# Side-chain swaps in a minibinder against an HTH arsR-type domain-containing protein

The binder covers a mostly helical surface of its target, an HTH arsR-type domain-containing protein. Leucines, a phenylalanine and a methionine form a hydrophobic stretch, with a pair of arginines alongside.

Target sequence: MVQYSALDATFAALADPTRRGILRRLGEGACSISDLAELFEMTLTGIKKHVGLLEDAGMVVTEKRGRVRYCMLGTNSLEREVAWIRDYQLSLEGRLNRLDEFLNRTEGTS

Starting sequence of the 64-residue binder: SEEESEKIFDEYLEKFKKIVEDPNATIEDLIKLYEEIEEKLKGDPFFPILEKILFKVAKEIISQ

Here is the predicted structure of the unmutated complex.
């Protein structure tokens, strides 16, 4: 089985103005599938197709809460990646700080 | 405005596509873009979307 890059699916999903609009609304918070259908003046089938493409692309997740299905931006990886980027930045700063400490240590003992 | 925010979103989406296609792209290129996006779109609903795309690109770069 050939595995395609998640980025191909992501860019394809974002090429459509309707899906970008749905994502923008979900940037403000979770929304039920029914409310999305009403907001975008689409049938439930139409919205489910768009949400499915966004979910396949890893941009959204859906969750059933009782009898209502909610859609939201995928949150499971964001905090980990933010921490990773910040750790990388701190690693760079740490290397510069160690150099600076070495220079200060030489000056301080003098 | 929403029109300005959508234009900015499209501009950064294209920058992400170029980074993915560039075999010489680095994590520093992405950190620079993140800082730009944060300045331009802090508080805008498109911001968390661009963050998610940025981190997907970062994962791709690291996996190479």
């Amino acid at each position: 089985m050939v595995q395609y890059s998640a980025l191909d699916a992501t860019f394809a999903a974002l090429a459509d103005p309707t899906r970008r609009g749905i994502l923008r609304r979900l940037g403000e918070g979770a929304c039920s599938i029914s409310d999305l259908a009403e907001l975008f003046e689409m049938t439930l089938t139409g919205i489910k197709k768009h949400v499915g493409l966004l979910e396949d692309a890893g941009m959204v997740v859906t969750e059933k809460r009782g009898r209502v299905r909610y859609c939201m931006l995928g949150t499971n990886s964001l905090e980990r990646e933010v921490a990773w980027i910040r750790d990388y930045q701190l690693s760079l700063e740490g290397r510069l700080n160690r150099l600076d400490e070495f220079l200060n240590r030489t000056e301080g003992t003098s | 405005s929403e029109e300005e925010s959508e234009k900015i979103f499209d501009e950064y989406l294209e920058k992400f596509k170029k980074i993915v296609e560039d075999p010489n792209a680095t994590i520093e290129d992405l950190i620079k873009l993140y800082e730009e996006i944060e300045e331009k779109l802090k508080g805008d609903p498109f911001f968390p979307i661009l963050e998610k795309i940025l981190f997907k690109v970062a994962k791709e770069i690291i996996s190479q």

All structures and outcomes here are computed predictions, not laboratory measurements.

At the start, binder helix 1 lies against target L7, F11, L14, R20 and R24. The loop before helix 3 also meets R24, and helix 3 runs across target L23, M59, L73 and L78. Each design makes one swap in the parent sequence, meaning the best sequence up to that point.

## E28S

Binder E28, in helix 2, has no consistent contact with the target. For the E28S variant, the interface is predicted to bind about as well as that of the parent sequence, which is kept. The serine only grazes target E93, so the position probably lies too far out for its size or charge to matter much.

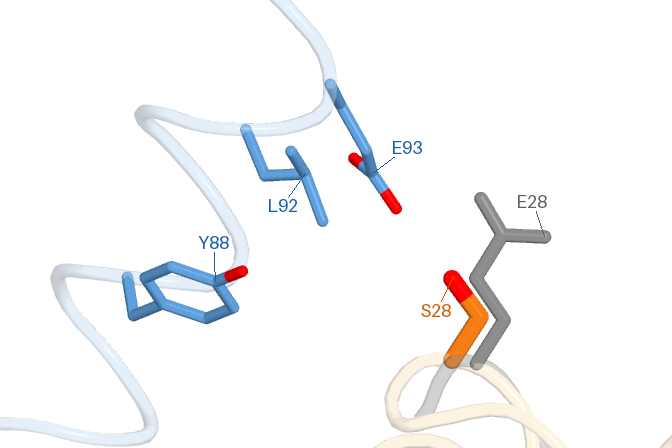
E28S near target Y88, L92 and E93, with the old side chain in gray, the new one in orange and target residues in blue. Each close-up shows one of several predicted models, with close polar atoms joined by dashes; the text follows the consensus of the predictions, so the two can differ.

## E60W

Binder E60, late in helix 3, rests against target L7. The predicted outcome for E60W, compared with the parent sequence, is a large loss, and the swap is dropped. The variant cannot be placed reliably on the target, so no contacts explain the result. The bulky, rigid indole may be hard to fit at this edge.

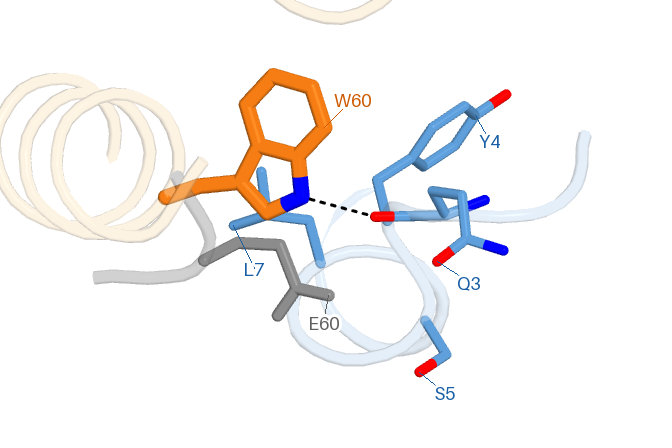
E60W with target Q3, Y4, S5 and L7.

## D44E

Binder D44, in the loop before helix 3, forms a salt bridge with target R24. Modeling suggests that D44E greatly loosens binding, so the parent sequence stands. No dependable bound arrangement emerges, which leaves the cause uncertain. Because the charge is unchanged, the loop may rely on the shorter aspartate to hold its shape.

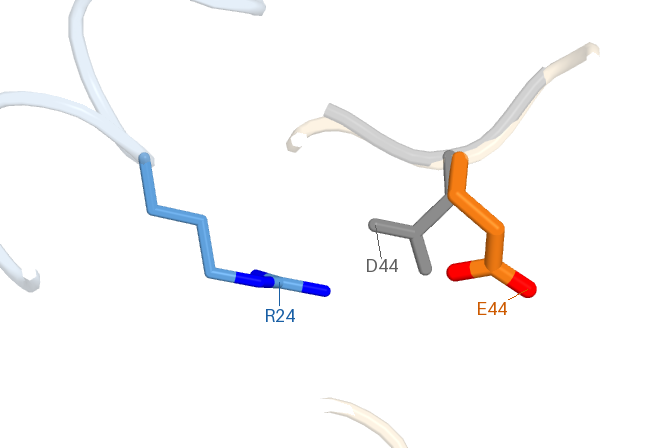
D44E beside target R24, with the variant laid onto the earlier design's pose.

## K52M

Binder K52, in helix 3, lies against target M59. The binder bearing K52M is predicted to stick to the target far better, and it becomes the parent sequence.

The methionine keeps the M59 contact and also reaches target L73, G74, T75 and L78. A flexible, uncharged side chain probably settles into this largely nonpolar patch without the cost of stripping water from a lysine's charge. The gain comes even though binder D44 loses its salt bridge to target R24 and binder I53 loses contact with target M59.

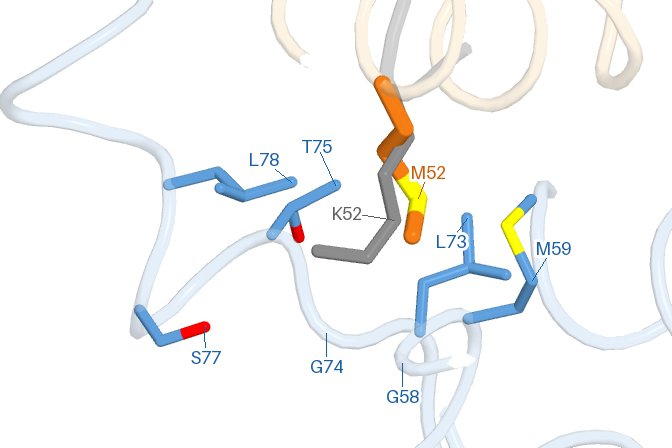
K52M among target residues including M59, L73, G74, T75 and L78.

## F46L

Binder F46, at the start of helix 3, leans on target R24. With F46L, the modeled complex seems more loosely bound, and K52M remains the parent sequence.

Leucine still touches R24. That arginine gains a hydrogen bond with binder S5 and salt bridges with binder E6 and D44, while losing its bridge to binder E2. The added polar contacts apparently do not make up for the aromatic ring, whose flat face can pair favorably with a guanidinium group.

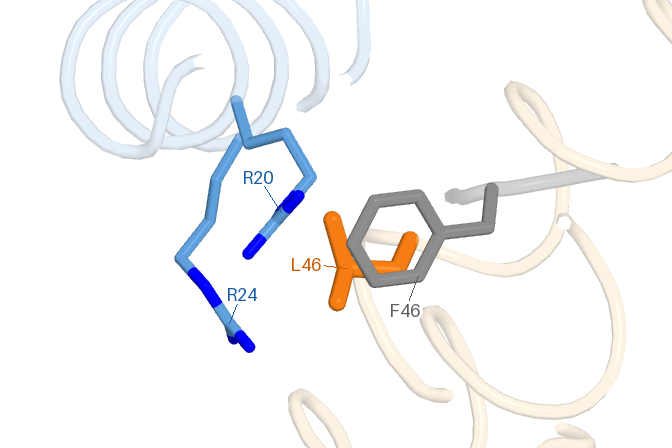
F46L with target R20 and R24.

## V57G

Binder V57, in helix 3, contacts target L7 in the parent sequence. Carrying V57G, the design is expected to be a weaker binder and is set aside. Glycine hardly reaches L7, and the contacts of binder P45 with target G27 and binder M52 with target G74 disappear. Removing the side chain probably costs both hydrophobic packing and helix stability.

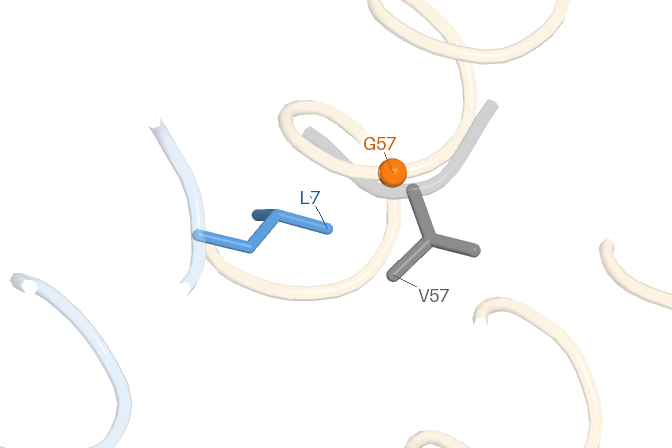
V57G next to target L7.

## F46I

This design puts isoleucine in place of binder F46, the ring against target R24. For the F46I variant, the interface is predicted to bind worse, so phenylalanine stays.

Isoleucine keeps contact with R24, but binder E2 and P45 both lose theirs. Elsewhere, binder E28 gains a hydrogen bond to target Y88, and binder K56 meets target L78. As with leucine, an aliphatic side chain seems a poor substitute for the ring.

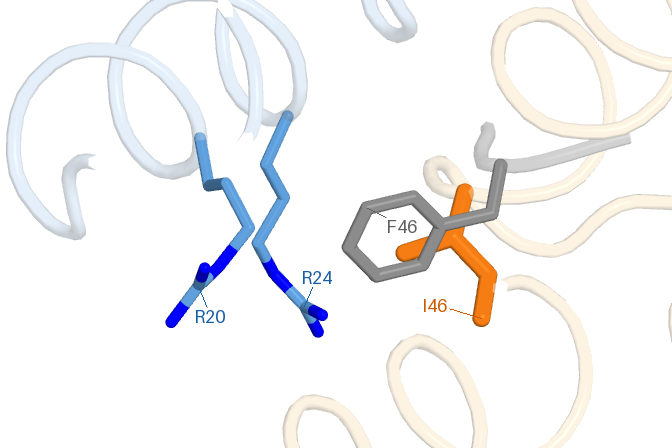
F46I with target R20 and R24.

## K17E

Binder K17, in helix 1, lies along target F11. Against the parent sequence, the computed outcome for K17E is a loss, and the swap is not kept. Glutamate still touches F11, so the contacts do not explain the difference. Lysine's longer hydrocarbon stem and positive charge may suit an aromatic neighbor better than a carboxylate does.

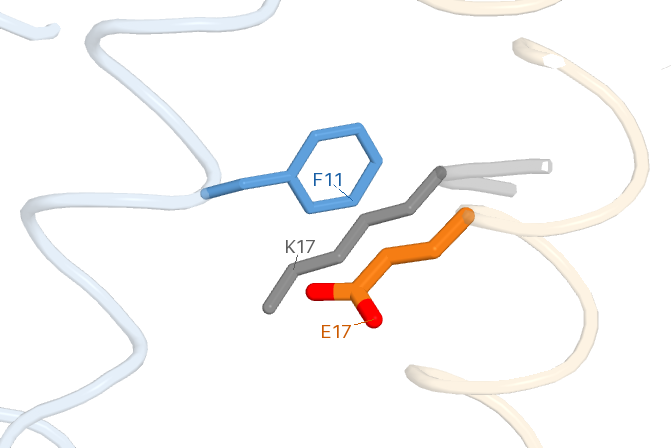
K17E beside target F11.

## P48N

Binder P48, in the first turn of helix 3, sits against target L73. The modeled complex suggests that P48N loosens binding sharply, leaving the parent sequence in place.

Asparagine gives up L73 and only brushes target G27, while target R24 trades its salt bridge with binder E2 for one with binder D44. Proline probably supplies a compact nonpolar contact and a constrained backbone, and asparagine offers neither.

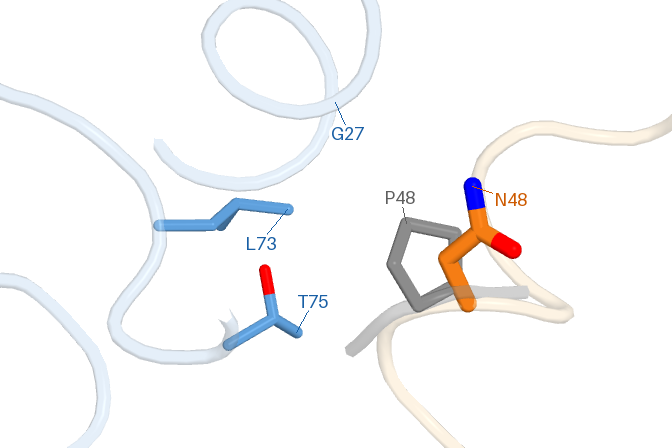
P48N with target G27, L73 and T75.

## I49V

Binder I49, in helix 3, contacts target L23 and L73. The binder bearing I49V is predicted to hold the target better, making K52M+I49V the parent sequence.

Valine retains both leucine contacts with one carbon fewer. The salt bridge from binder D44 to target R24 returns, as does the contact of binder I53 with target M59. The smaller side chain may let the helix and its preceding loop seat more comfortably.

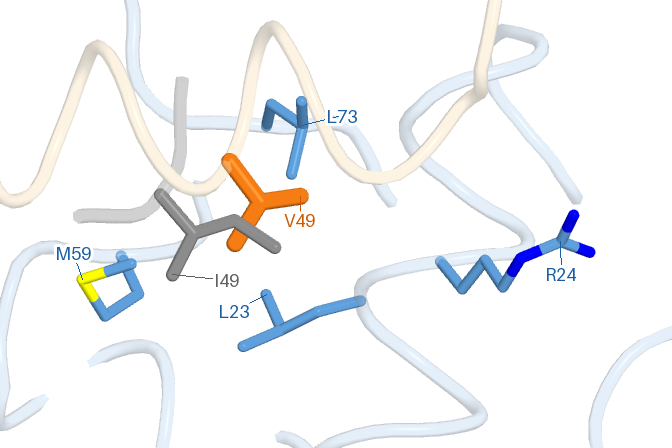
I49V among target L23, R24, M59 and L73.

## E28S revisited

Binder E28 in helix 2 still lacks a steady partner on the target. With E28S, the predicted complex seems about as tightly bound as before, and the parent sequence is unchanged. Serine makes only glancing contact with target Y88, and binder E2 loses its salt bridge to target R24. Position 28 again appears peripheral.

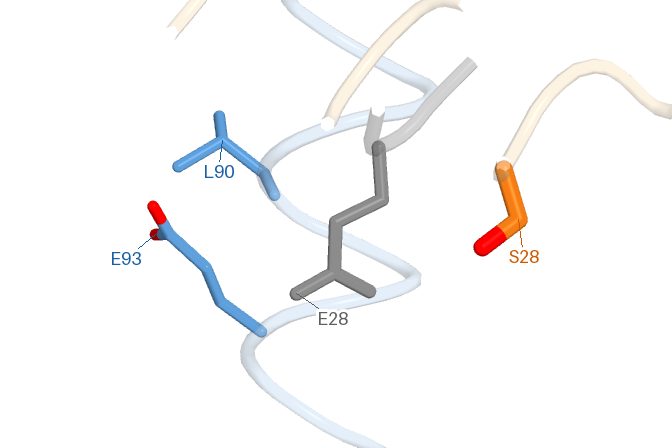
E28S near target L90 and E93.

## E2L

Binder E2, at the start of helix 1, lies against target R24 and forms a salt bridge with it. Carrying E2L, the binder is expected to be about as strong as the parent sequence, which is retained. Leucine preserves the packing but cannot pair charges. A salt bridge so near the chain's end probably adds little, especially when the arginine has other partners.

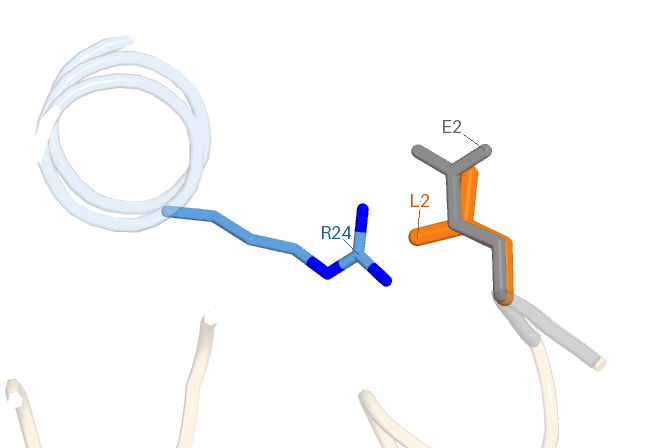
E2L beside target R24, with the old binder laid onto the new pose.

## L54V

Binder L54, in helix 3, makes no lasting target contact. For the L54V variant, predicted binding is essentially unchanged, and the swap is not carried forward. Valine also stays off the target. Binder A58 picks up target I85 while binder I53 loses target M59, shifts that may offset each other.

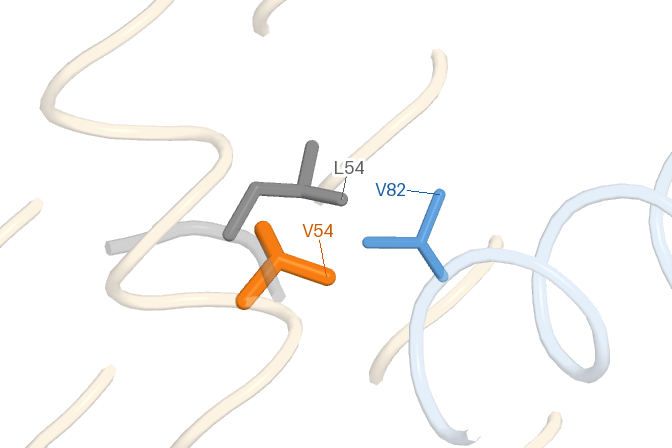
L54V with target V82.

## F9W

Binder F9, in helix 1, rests on target R20. Relative to the parent sequence, the predicted result of F9W is a loss, so phenylalanine is kept.

Tryptophan reaches target L14 and L23 as well as R20, and binder K56 gains contact with target T10. However, R20 switches its salt bridge from binder D10 to E6, and binder E2 leaves target R24. The larger ring may disturb the arrangement around the arginines more than its added packing repays.

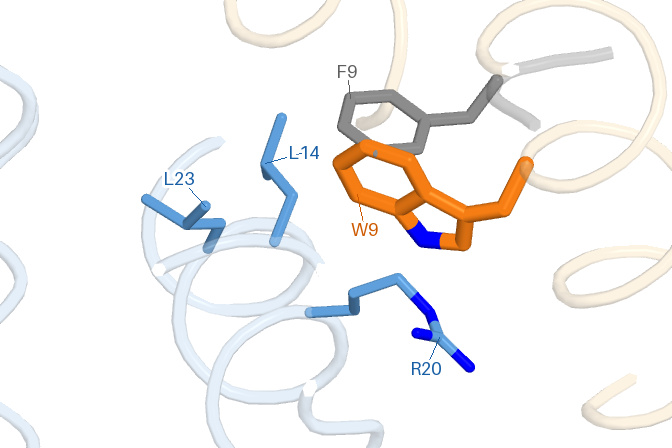
F9W among target L14, R20 and L23.

## P45E

Binder P45, in the loop, nestles against target R24, G27 and E28. The binder bearing P45E is predicted to stick far worse than the parent sequence and is discarded.

Glutamate forms a salt bridge with R24 but brings its negative charge close to target E28. Binder D44 loses its own bridge to R24, and binder P48 comes off target L73. Charge repulsion and a less constrained loop probably both contribute.

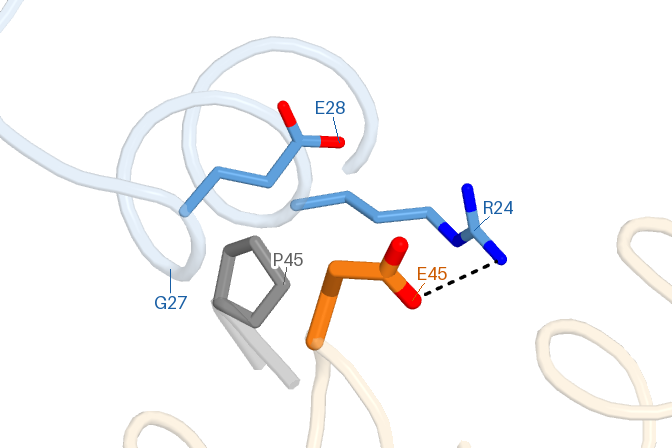
P45E with target R24, G27 and E28.

## E60Y

Binder E60, in helix 3, now touches target Y4 and L7. With E60Y, the modeled complex seems about as tightly bound, and the parent sequence stays. Tyrosine keeps L7 but not Y4. The negative charge therefore looks dispensable, and the earlier tryptophan result may reflect that ring's greater bulk, although the two swaps have different parent sequences.

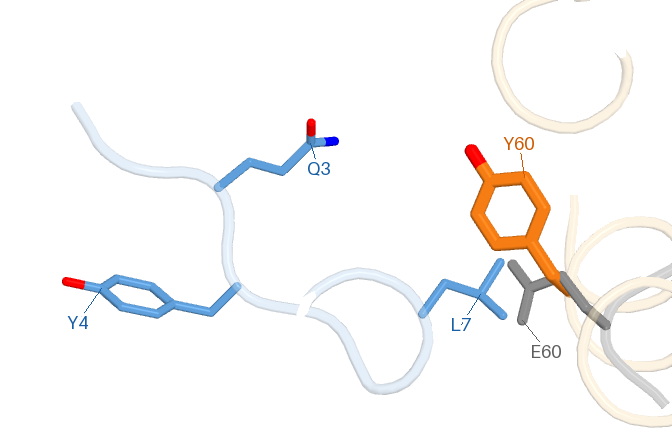
E60Y with target Q3, Y4 and L7.

## F46I revisited

Binder F46 still lies against target R24 in the K52M+I49V parent sequence. Carrying F46I, the design is predicted to be a weaker binder and is not adopted.

Isoleucine touches R24, but that arginine loses its packing with binder E2 and its salt bridge with binder D44. Binder L13 also loses target F11. The surrounding changes differ among the designs at position 46, which points to the missing ring as the likely common cause.

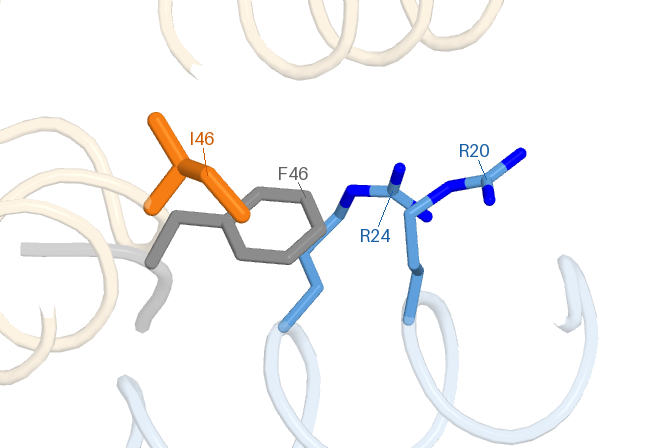
F46I beside target R20 and R24.

## The resulting binder and what the target favors

The best design overall is K52M+I49V. It is predicted to bind far better than the starting sequence, and its interface is modeled with confidence.

Final sequence: SEEESEKIFDEYLEKFKKIVEDPNATIEDLIKLYEEIEEKLKGDPFFPVLEMILFKVAKEIISQ

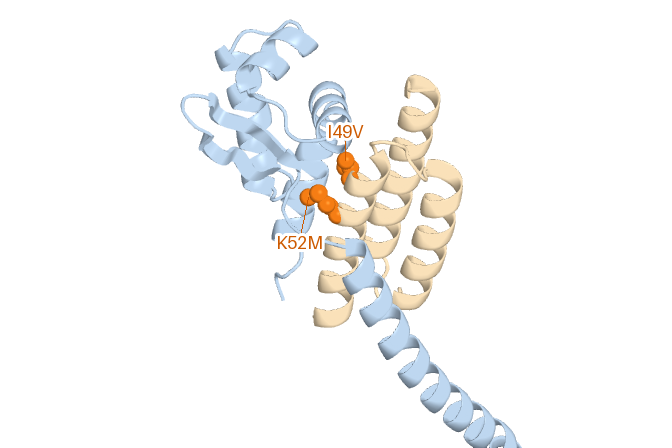
The whole final complex, with the target in pale blue, the binder in pale orange and the side chains changed by K52M+I49V as orange spheres.

The predictions favor well-fitted nonpolar side chains where helix 3 crosses target L23, M59, L73 and L78. On the binder, that means methionine over lysine at 52, valine over isoleucine at 49, and proline at 48. Farther along, valine is preferred to glycine at 57. Binder L13, F16 and V20 cover target F11 but are untested, and beside them lysine is favored over glutamate at 17.

Around target R20 and R24, the predictions favor keeping binder F9 and F46, along with the short aspartate at 44 and the rigid proline at 45. Binder positions 2, 28 and 54 tolerate the swaps tried, and 60 accepts tyrosine.

The changes they disfavor are tryptophan at 9 or 60, leucine or isoleucine at 46, glutamate at 44 or 45, and asparagine at 48. A new salt bridge or a wider footprint does not by itself improve predicted binding on this surface, where hydrophobic fit and an undisturbed loop appear to matter more.